# Shaping a minibinder against an Asgard lipoyl-binding domain-containing protein

The target is a lipoyl-binding domain-containing protein from the Asgard group, possibly one domain of the full protein. All structures and binding outcomes here are computed, not measured.

Target sequence: MTMEKKYLVNIDGMELELQQIKDSIKIGKKTVKPEVIFNGKYYRVYLDGKEFKVEFKEDAVFLDGKEVDFNFRLAPQIMGKKESMASKKKAAIRAAIPGKIVEVKCSVGEIVKDQQCLLVLESMKMRNEILAPIAGTVEKILVNVGDQVKTRQLLLSILKK

Starting design: SSRVREFRRLLRKAEKKGKMPMIMALFVLFLEYLKENEGKMSDEERERRIEMFLKFAEFVINN

The two are predicted to dock like this:
Amino acid sequence: MTMEKKYLVNIDGMELELQQIKDSIKIGKKTVKPEVIFNGKYYRVYLDGKEFKVEFKEDAVFLDGKEVDFNFRLAPQIMGKKESMASKKKAAIRAAIPGKIVEVKCSVGEIVKDQQCLLVLESMKMRNEILAPIAGTVEKILVNVGDQVKTRQLLLSILKK
Amino acid sequence: SSRVREFRRLLRKAEKKGKMPMIMALFVLFLEYLKENEGKMSDEERERRIEMFLKFAEFVINN
């Protein structure tokens, strides 16, 4: 009697179902009979009549000759987007790109200099320093470490000295 | 840390347990998913999904 195992997992909103059925594998709604052949350099993977070529080179993986980003990338530095209020006495600091706040490097009431780093935002594994566009006093900080922010979301404000 | 090196370690384990075809099929389909969704998820989402995939693959290999 053949034991048929069923595995179910939710990967961050993507449901993945796997079931082995005798000589076949059910993946989601598809039933396939996979074959894998390794030639010492790369794998040939046959799924549902299609052939895929999987090659590993050091810390990279290639699917049919195209690298797939299966690792994290080093974060380049991106300047924060400056936004000004109609008033010349206040600067609103907004996110130029979506990402996660990983550092808050200033406090409410702190006097900051032009180009002083205020926050660090991580996007695509890249750390992005958000710099003061003017010198002044930090009026409000509307985010905390760990917060996910959207493009143009208000992060903090500075009052001109 | 290298997620590719982590998967290669799991792949060797899958071979010893006779589960290579299943694990490689999962991997190819997941790689296609990543390729098709390039630019449509944050780095944090991608990292989480890669980590969850690796944990799932290891669970399947061990059970």

The binder has 63 residues in three helices and lies across the target's strands and loops. Helix 1 sets V4, F7 and L11 against a patch that includes target Y43, F56 and F70. Helix 2 lays M24, F27, V28 and L31 along hydrophobic strand residues, among them target V45, L47, V54 and V61. Helix 3 reaches target Y7, V9 and I11, and its arginines form salt bridges with target D12 and D69.

Each mutant is built on the best design so far and compared with it. Changes always refer to the binder.

## 1. L11Y

The change to consider is L11Y, and predicted binding worsens. In helix 1, leucine touches both target Y43 and F56, whereas tyrosine keeps only Y43. Binder M24 also loses target V54. The larger, flat ring probably fits this spot less well than a branched side chain. The starting design stays.

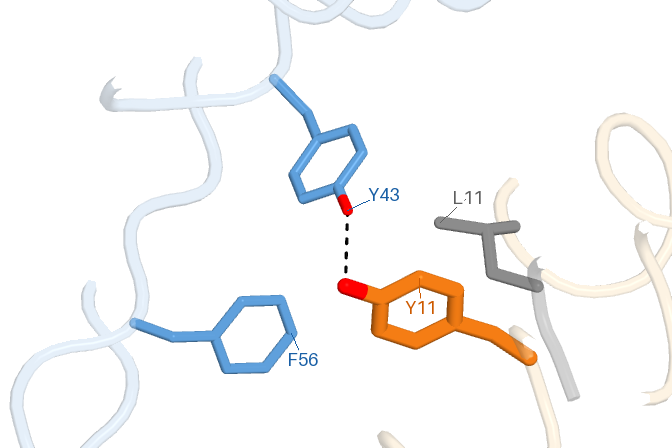
L11Y beside target Y43 and F56, with the old side chain gray, the new one orange and target residues blue. The close-ups each come from a single predicted structure, whose polar contacts are dashed; the text goes by what most predictions agree on, which may be fewer bonds.

## 2. R3Y+M52S

After R3Y+M52S, modelled binding improves. In helix 1, Y3 keeps arginine's contact with target F70 and the backbone hydrogen bond to N71, and adds packing against N71 and F72. In helix 3, the smaller S52 retains target I11 but gives up D12. A ring plausibly suits the target's aromatic loop, though neither change is tested alone. Both are carried forward.

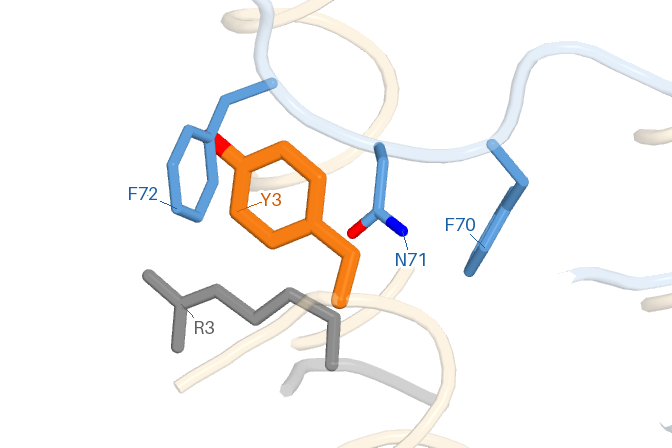
R3Y beside target F70, N71 and F72.

## 3. R48K+R49K

For R48K+R49K, the predicted verdict is neutral. Both helix 3 lysines preserve the salt bridges to target D12, and K49 still touches target I11. Either positive side chain seems to satisfy this aspartate. The arginines stay.

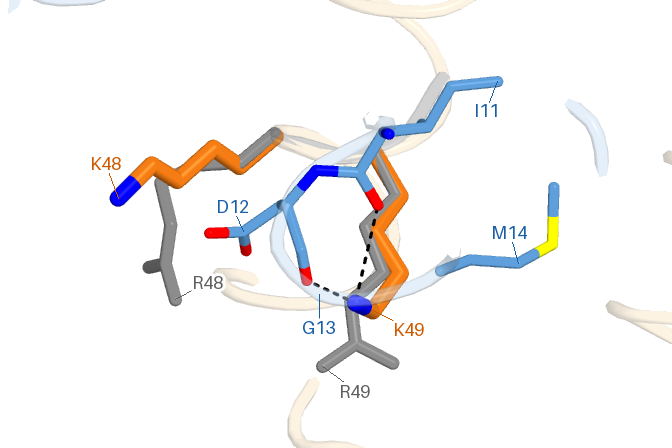
R48K+R49K near target I11 and D12, with the old binder laid onto the new pose.

## 4. L34M+R46E

Here the changes are L34M+R46E, and computed binding worsens. R46 in helix 3 makes a salt bridge with target D69 and hydrogen bonds to the backbone of D69 and N71. Glutamate loses these and puts a negative charge beside D69. In helix 2, M34 only grazes target V68, where leucine packed. Charge reversal is a likely cause, but the two effects are not separated. Neither change is kept.

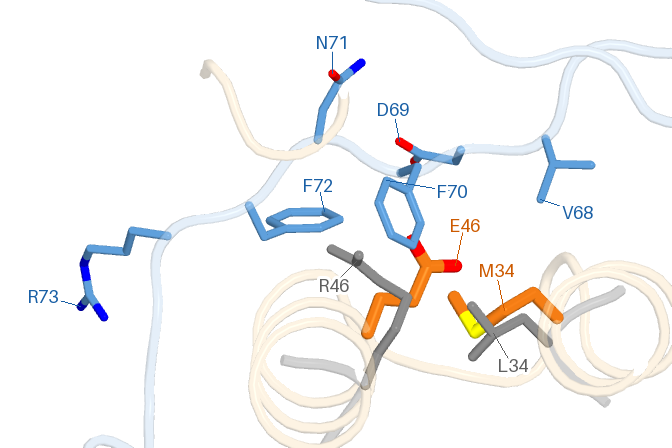
L34M+R46E along the target loop from V68 to R73.

## 5. L29Y+K35L

Binding after L29Y+K35L is predicted to improve. Both positions lie in helix 2. Y29 keeps target I27 and L47 and also reaches K30. Where binder K35 touched only target V68, leucine meets L63, K66 and V68. Broader packing may explain the gain, with each change's share unknown. This becomes the best design so far.

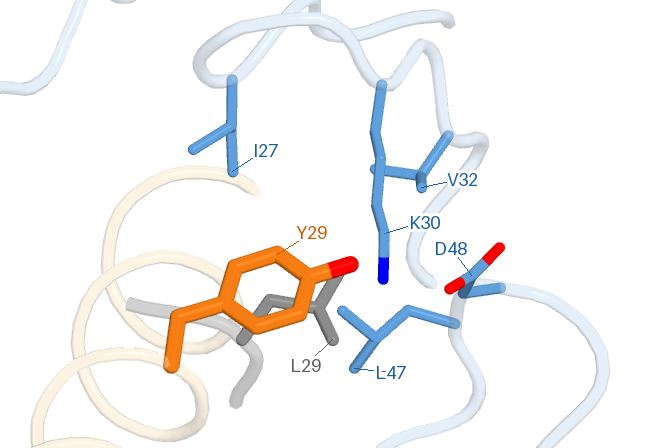
L29Y among target I27, K30, L47 and D48.

## 6. M20V+F56I

The computed verdict on M20V+F56I is neutral. V20 in helix 2 touches target V36, as methionine did. In helix 3, I56 keeps target V9 and adds I11, but binder M22 and V60 both lose target L18. These gains and losses may cancel, and the pair is set aside.

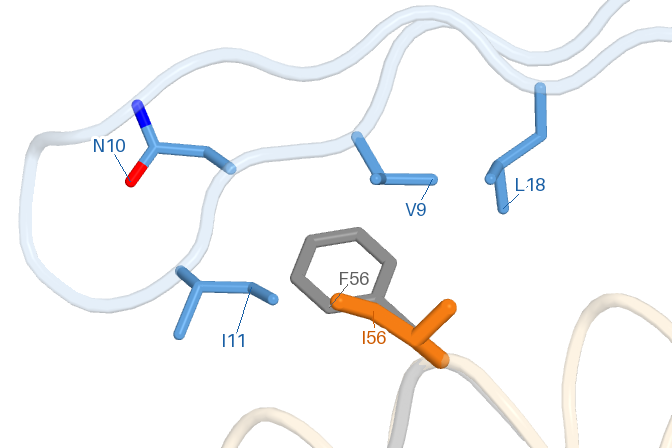
F56I near target V9, I11 and L18, with the old binder laid onto the new pose.

## 7. L35V+N63S

With L35V+N63S, predicted binding holds. The shorter V35 keeps target K66 and V68 but loses L63. At the binder's C terminus, S63 retains the backbone hydrogen bond to target K5, while the one to Y7 gives way to packing. These small losses appear tolerable. Neither change is adopted.

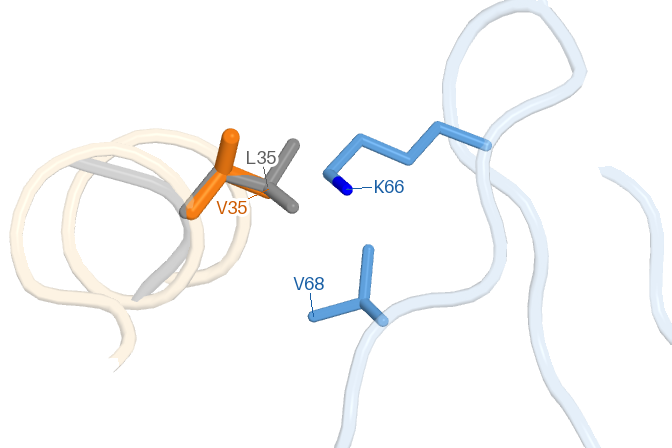
L35V beside target K66 and V68, with the old binder laid onto the new pose.

## 8. L26V+I50L

After L26V+I50L, modelled binding remains comparable. Position 26 in helix 2 trades a faint contact with target I27 for packing against L18. In helix 3, L50 rests on target F70 as isoleucine did. Both swaps preserve aliphatic character, which may be why they matter little. The best design so far is unchanged.

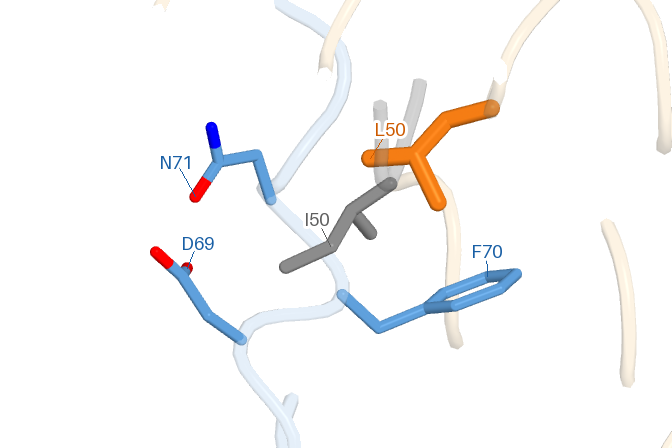
I50L beside target D69, F70 and N71.

## 9. L35I+V60N

For L35I+V60N, the prediction is neutral. I35 keeps leucine's partners, target L63, K66 and V68. Near the end of helix 3, polar N60 only brushes target Y7 and L18, where valine packed. Binder Y33 gains target I11 and D12, perhaps compensating. The pair is not carried forward.

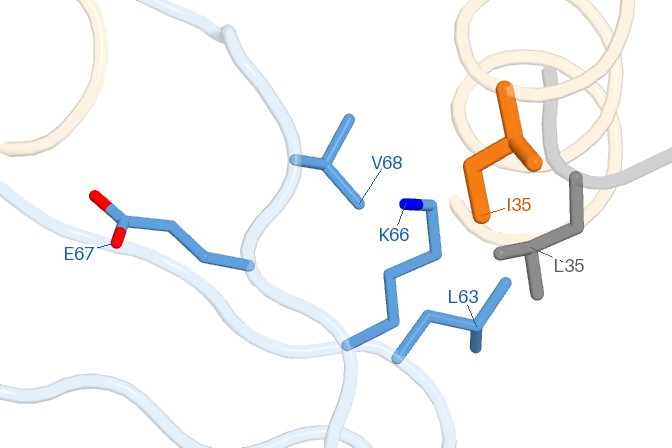
L35I among target L63, K66 and V68.

## 10. S2N+L11Y

The changes to consider are S2N+L11Y, and predicted binding worsens. In the N-terminal loop, N2 keeps serine's hydrogen bond to target D59. Y11 gains a hydrogen bond to target Y43 but again loses target F56. Given mutant 1, tyrosine is the likelier cause, even with its new bond. Both changes are dropped.

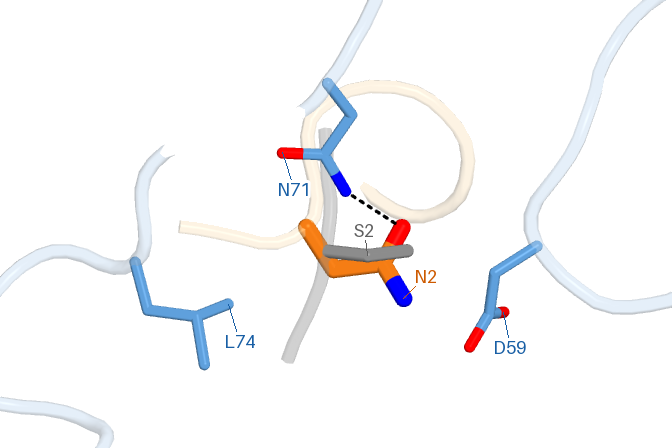
S2N near target D59, N71 and L74.

## 11. E45A+R48Y

Computed binding after E45A+R48Y remains comparable. In helix 3, A45 loses a marginal contact with target D12, and Y48 touches that aspartate without arginine's salt bridge. The bridge seems dispensable, possibly because binder R49 also pairs with it. Neither change is kept.

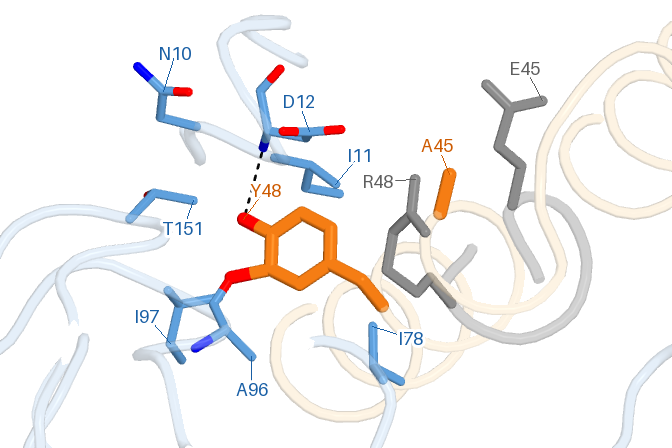
E45A+R48Y with target N10, I11 and D12.

## 12. S2N

On S2N alone, the predicted verdict is neutral. Asparagine still lies against target D59, while its hydrogen bond moves to target N71. The loop accepts either small polar residue, which strengthens the case against L11Y in mutant 10. Serine stays.

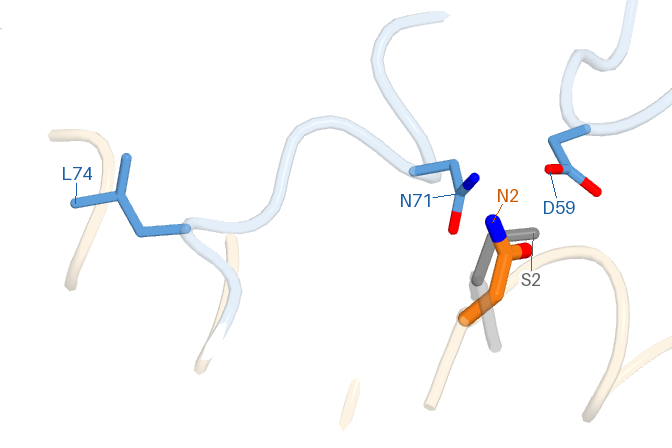
S2N with target D59, N71 and L74.

## 13. V4I+E32Q

Here the changes are V4I+E32Q, and modelled binding holds. I4 in helix 1 keeps target F56, D59, A60 and V61, but loses F70 and the backbone hydrogen bond to N71. Q32 in helix 2 touches target F52 as glutamate did, suggesting that this contact needs no charge. The pair is set aside.

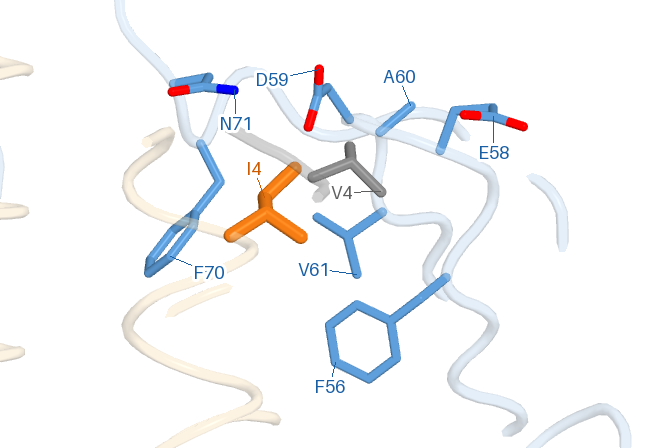
V4I among target F56, D59, V61, F70 and N71.

## 14. R8L+E51L

After R8L+E51L, binding is expected to stay comparable. L8 in helix 1 takes over arginine's packing against target F56, though binder L11 loses that partner. In helix 3, L51 reaches target M124, where glutamate had no lasting contact. The added hydrophobic surface brings no evident net benefit, and neither change is adopted.

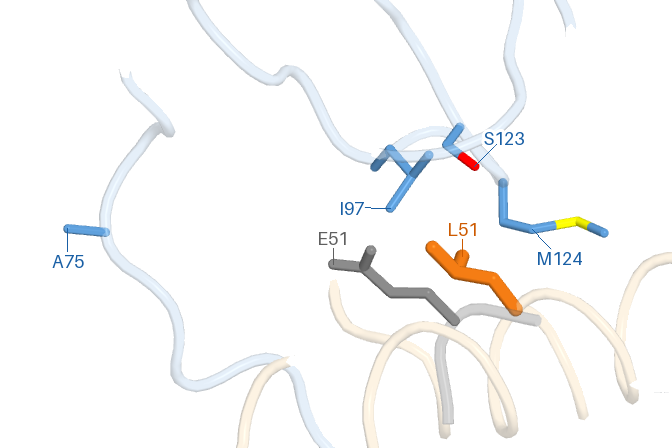
E51L near target I97, S123 and M124.

## 15. K55L+V60M

The computed verdict on K55L+V60M is neutral. In helix 3, K55 has no stable partner, whereas leucine meets target R94, A95, A96 and R152. M60 keeps target Y7 and L18, and binder E51 gains a salt bridge with target R152. The contacts do not explain why this larger interface fares no better. The best design so far stands.

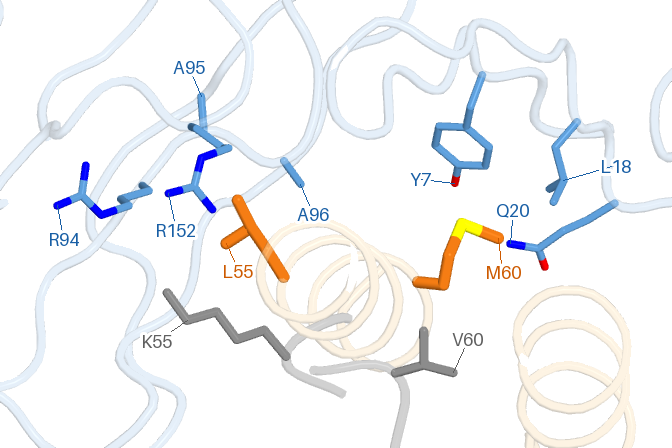
K55L+V60M with target Y7, L18, R94, A96 and R152.

## 16. E32K

With E32K, predicted binding holds. Lysine lies against target F52 just as glutamate does. Negative, neutral and positive residues all make this contact, so the ring probably meets the carbon stem they share. Glutamate stays.

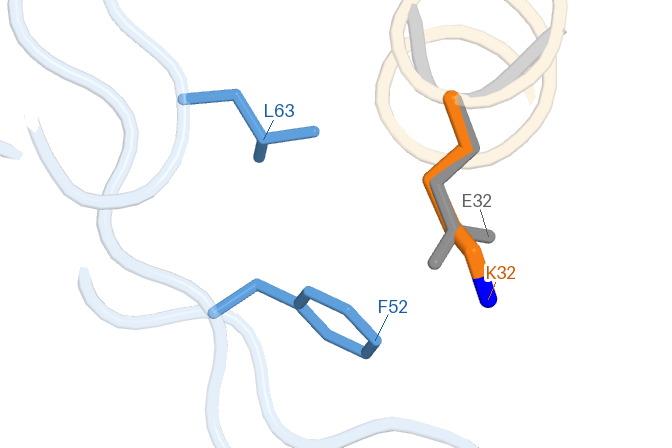
E32K beside target F52 and L63, with the old binder laid onto the new pose.

## 17. F56P

Modelled binding after F56P improves. In helix 3, phenylalanine touches target V9, while proline touches both V9 and I11. Elsewhere, binder K19 and Y29 gain hydrogen bonds to target Y7 and D48, respectively.

Isoleucine reaches the same two residues in mutant 6 without a gain, so local contacts alone do not explain the result. Proline restricts the backbone and often bends a helix, and it may alter how the binder settles. The change is carried forward.

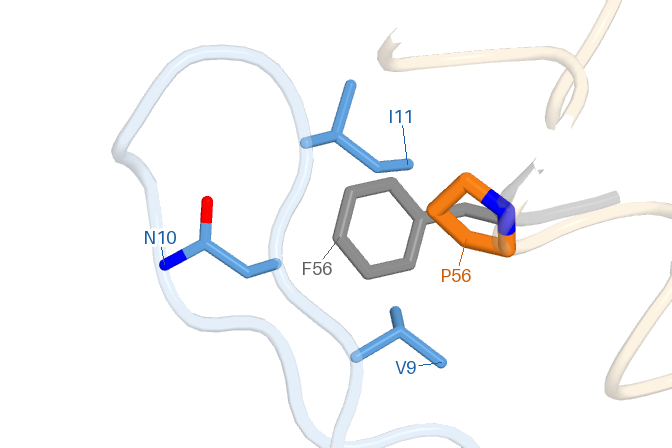
F56P beside target V9, N10 and I11, with the old binder laid onto the new pose.

## 18. L31A

For L31A, the predicted verdict is a loss. Leucine in helix 2 spans target V61, L63 and V68, but alanine reaches only V68. Binder F27 also loses target F56. A lone methyl group probably leaves this hydrophobic patch underfilled. Leucine stays.

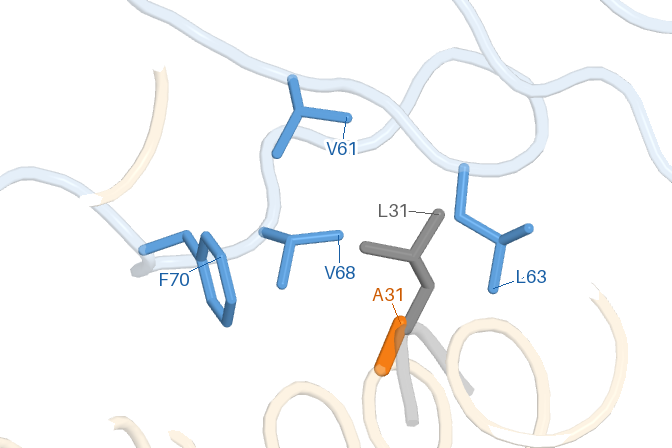
L31A among target V61, L63, V68 and F70.

## The resulting design

The overall best design carries R3Y+L29Y+K35L+M52S+F56P, and its predicted binding is far better than that of the start. The modelled interface is a confident one.

Final sequence: SSYVREFRRLLRKAEKKGKMPMIMALFVYFLEYLLENEGKMSDEERERRIESFLKPAEFVINN

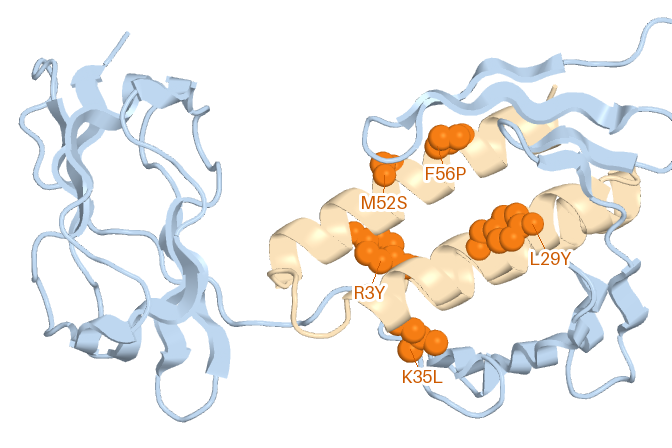
The final complex, with the target pale blue, the binder pale orange and side chains that differ from the start as orange spheres.

## What this target wants

The predictions favor a hydrophobic face on helix 2, where binder M24, F27, V28 and L31 cover the target's strands. Of these, only L31 is probed, and it appears to need more bulk than alanine offers. Tyrosine at 29 together with an aliphatic residue at 35 is favored, with leucine, isoleucine and valine faring similarly at 35. Position 32 tolerates either charge.

In helix 1, the models prefer leucine to tyrosine at 11, against target Y43 and F56. They also favor tyrosine at 3 against the target loop from F70 to F72, tested together with serine at 52.

In helix 3, they favor proline at 56, a preference that should not be assumed for other helices. They also support keeping R46 opposite target D69 and a positive side chain, arginine or lysine, at 49 near target D12.

The changes to avoid are L11Y, L31A and the pair L34M+R46E, which loosens packing and brings like charges together. Extra contacts from binder positions 51 and 55 enlarge the interface without improving predicted binding.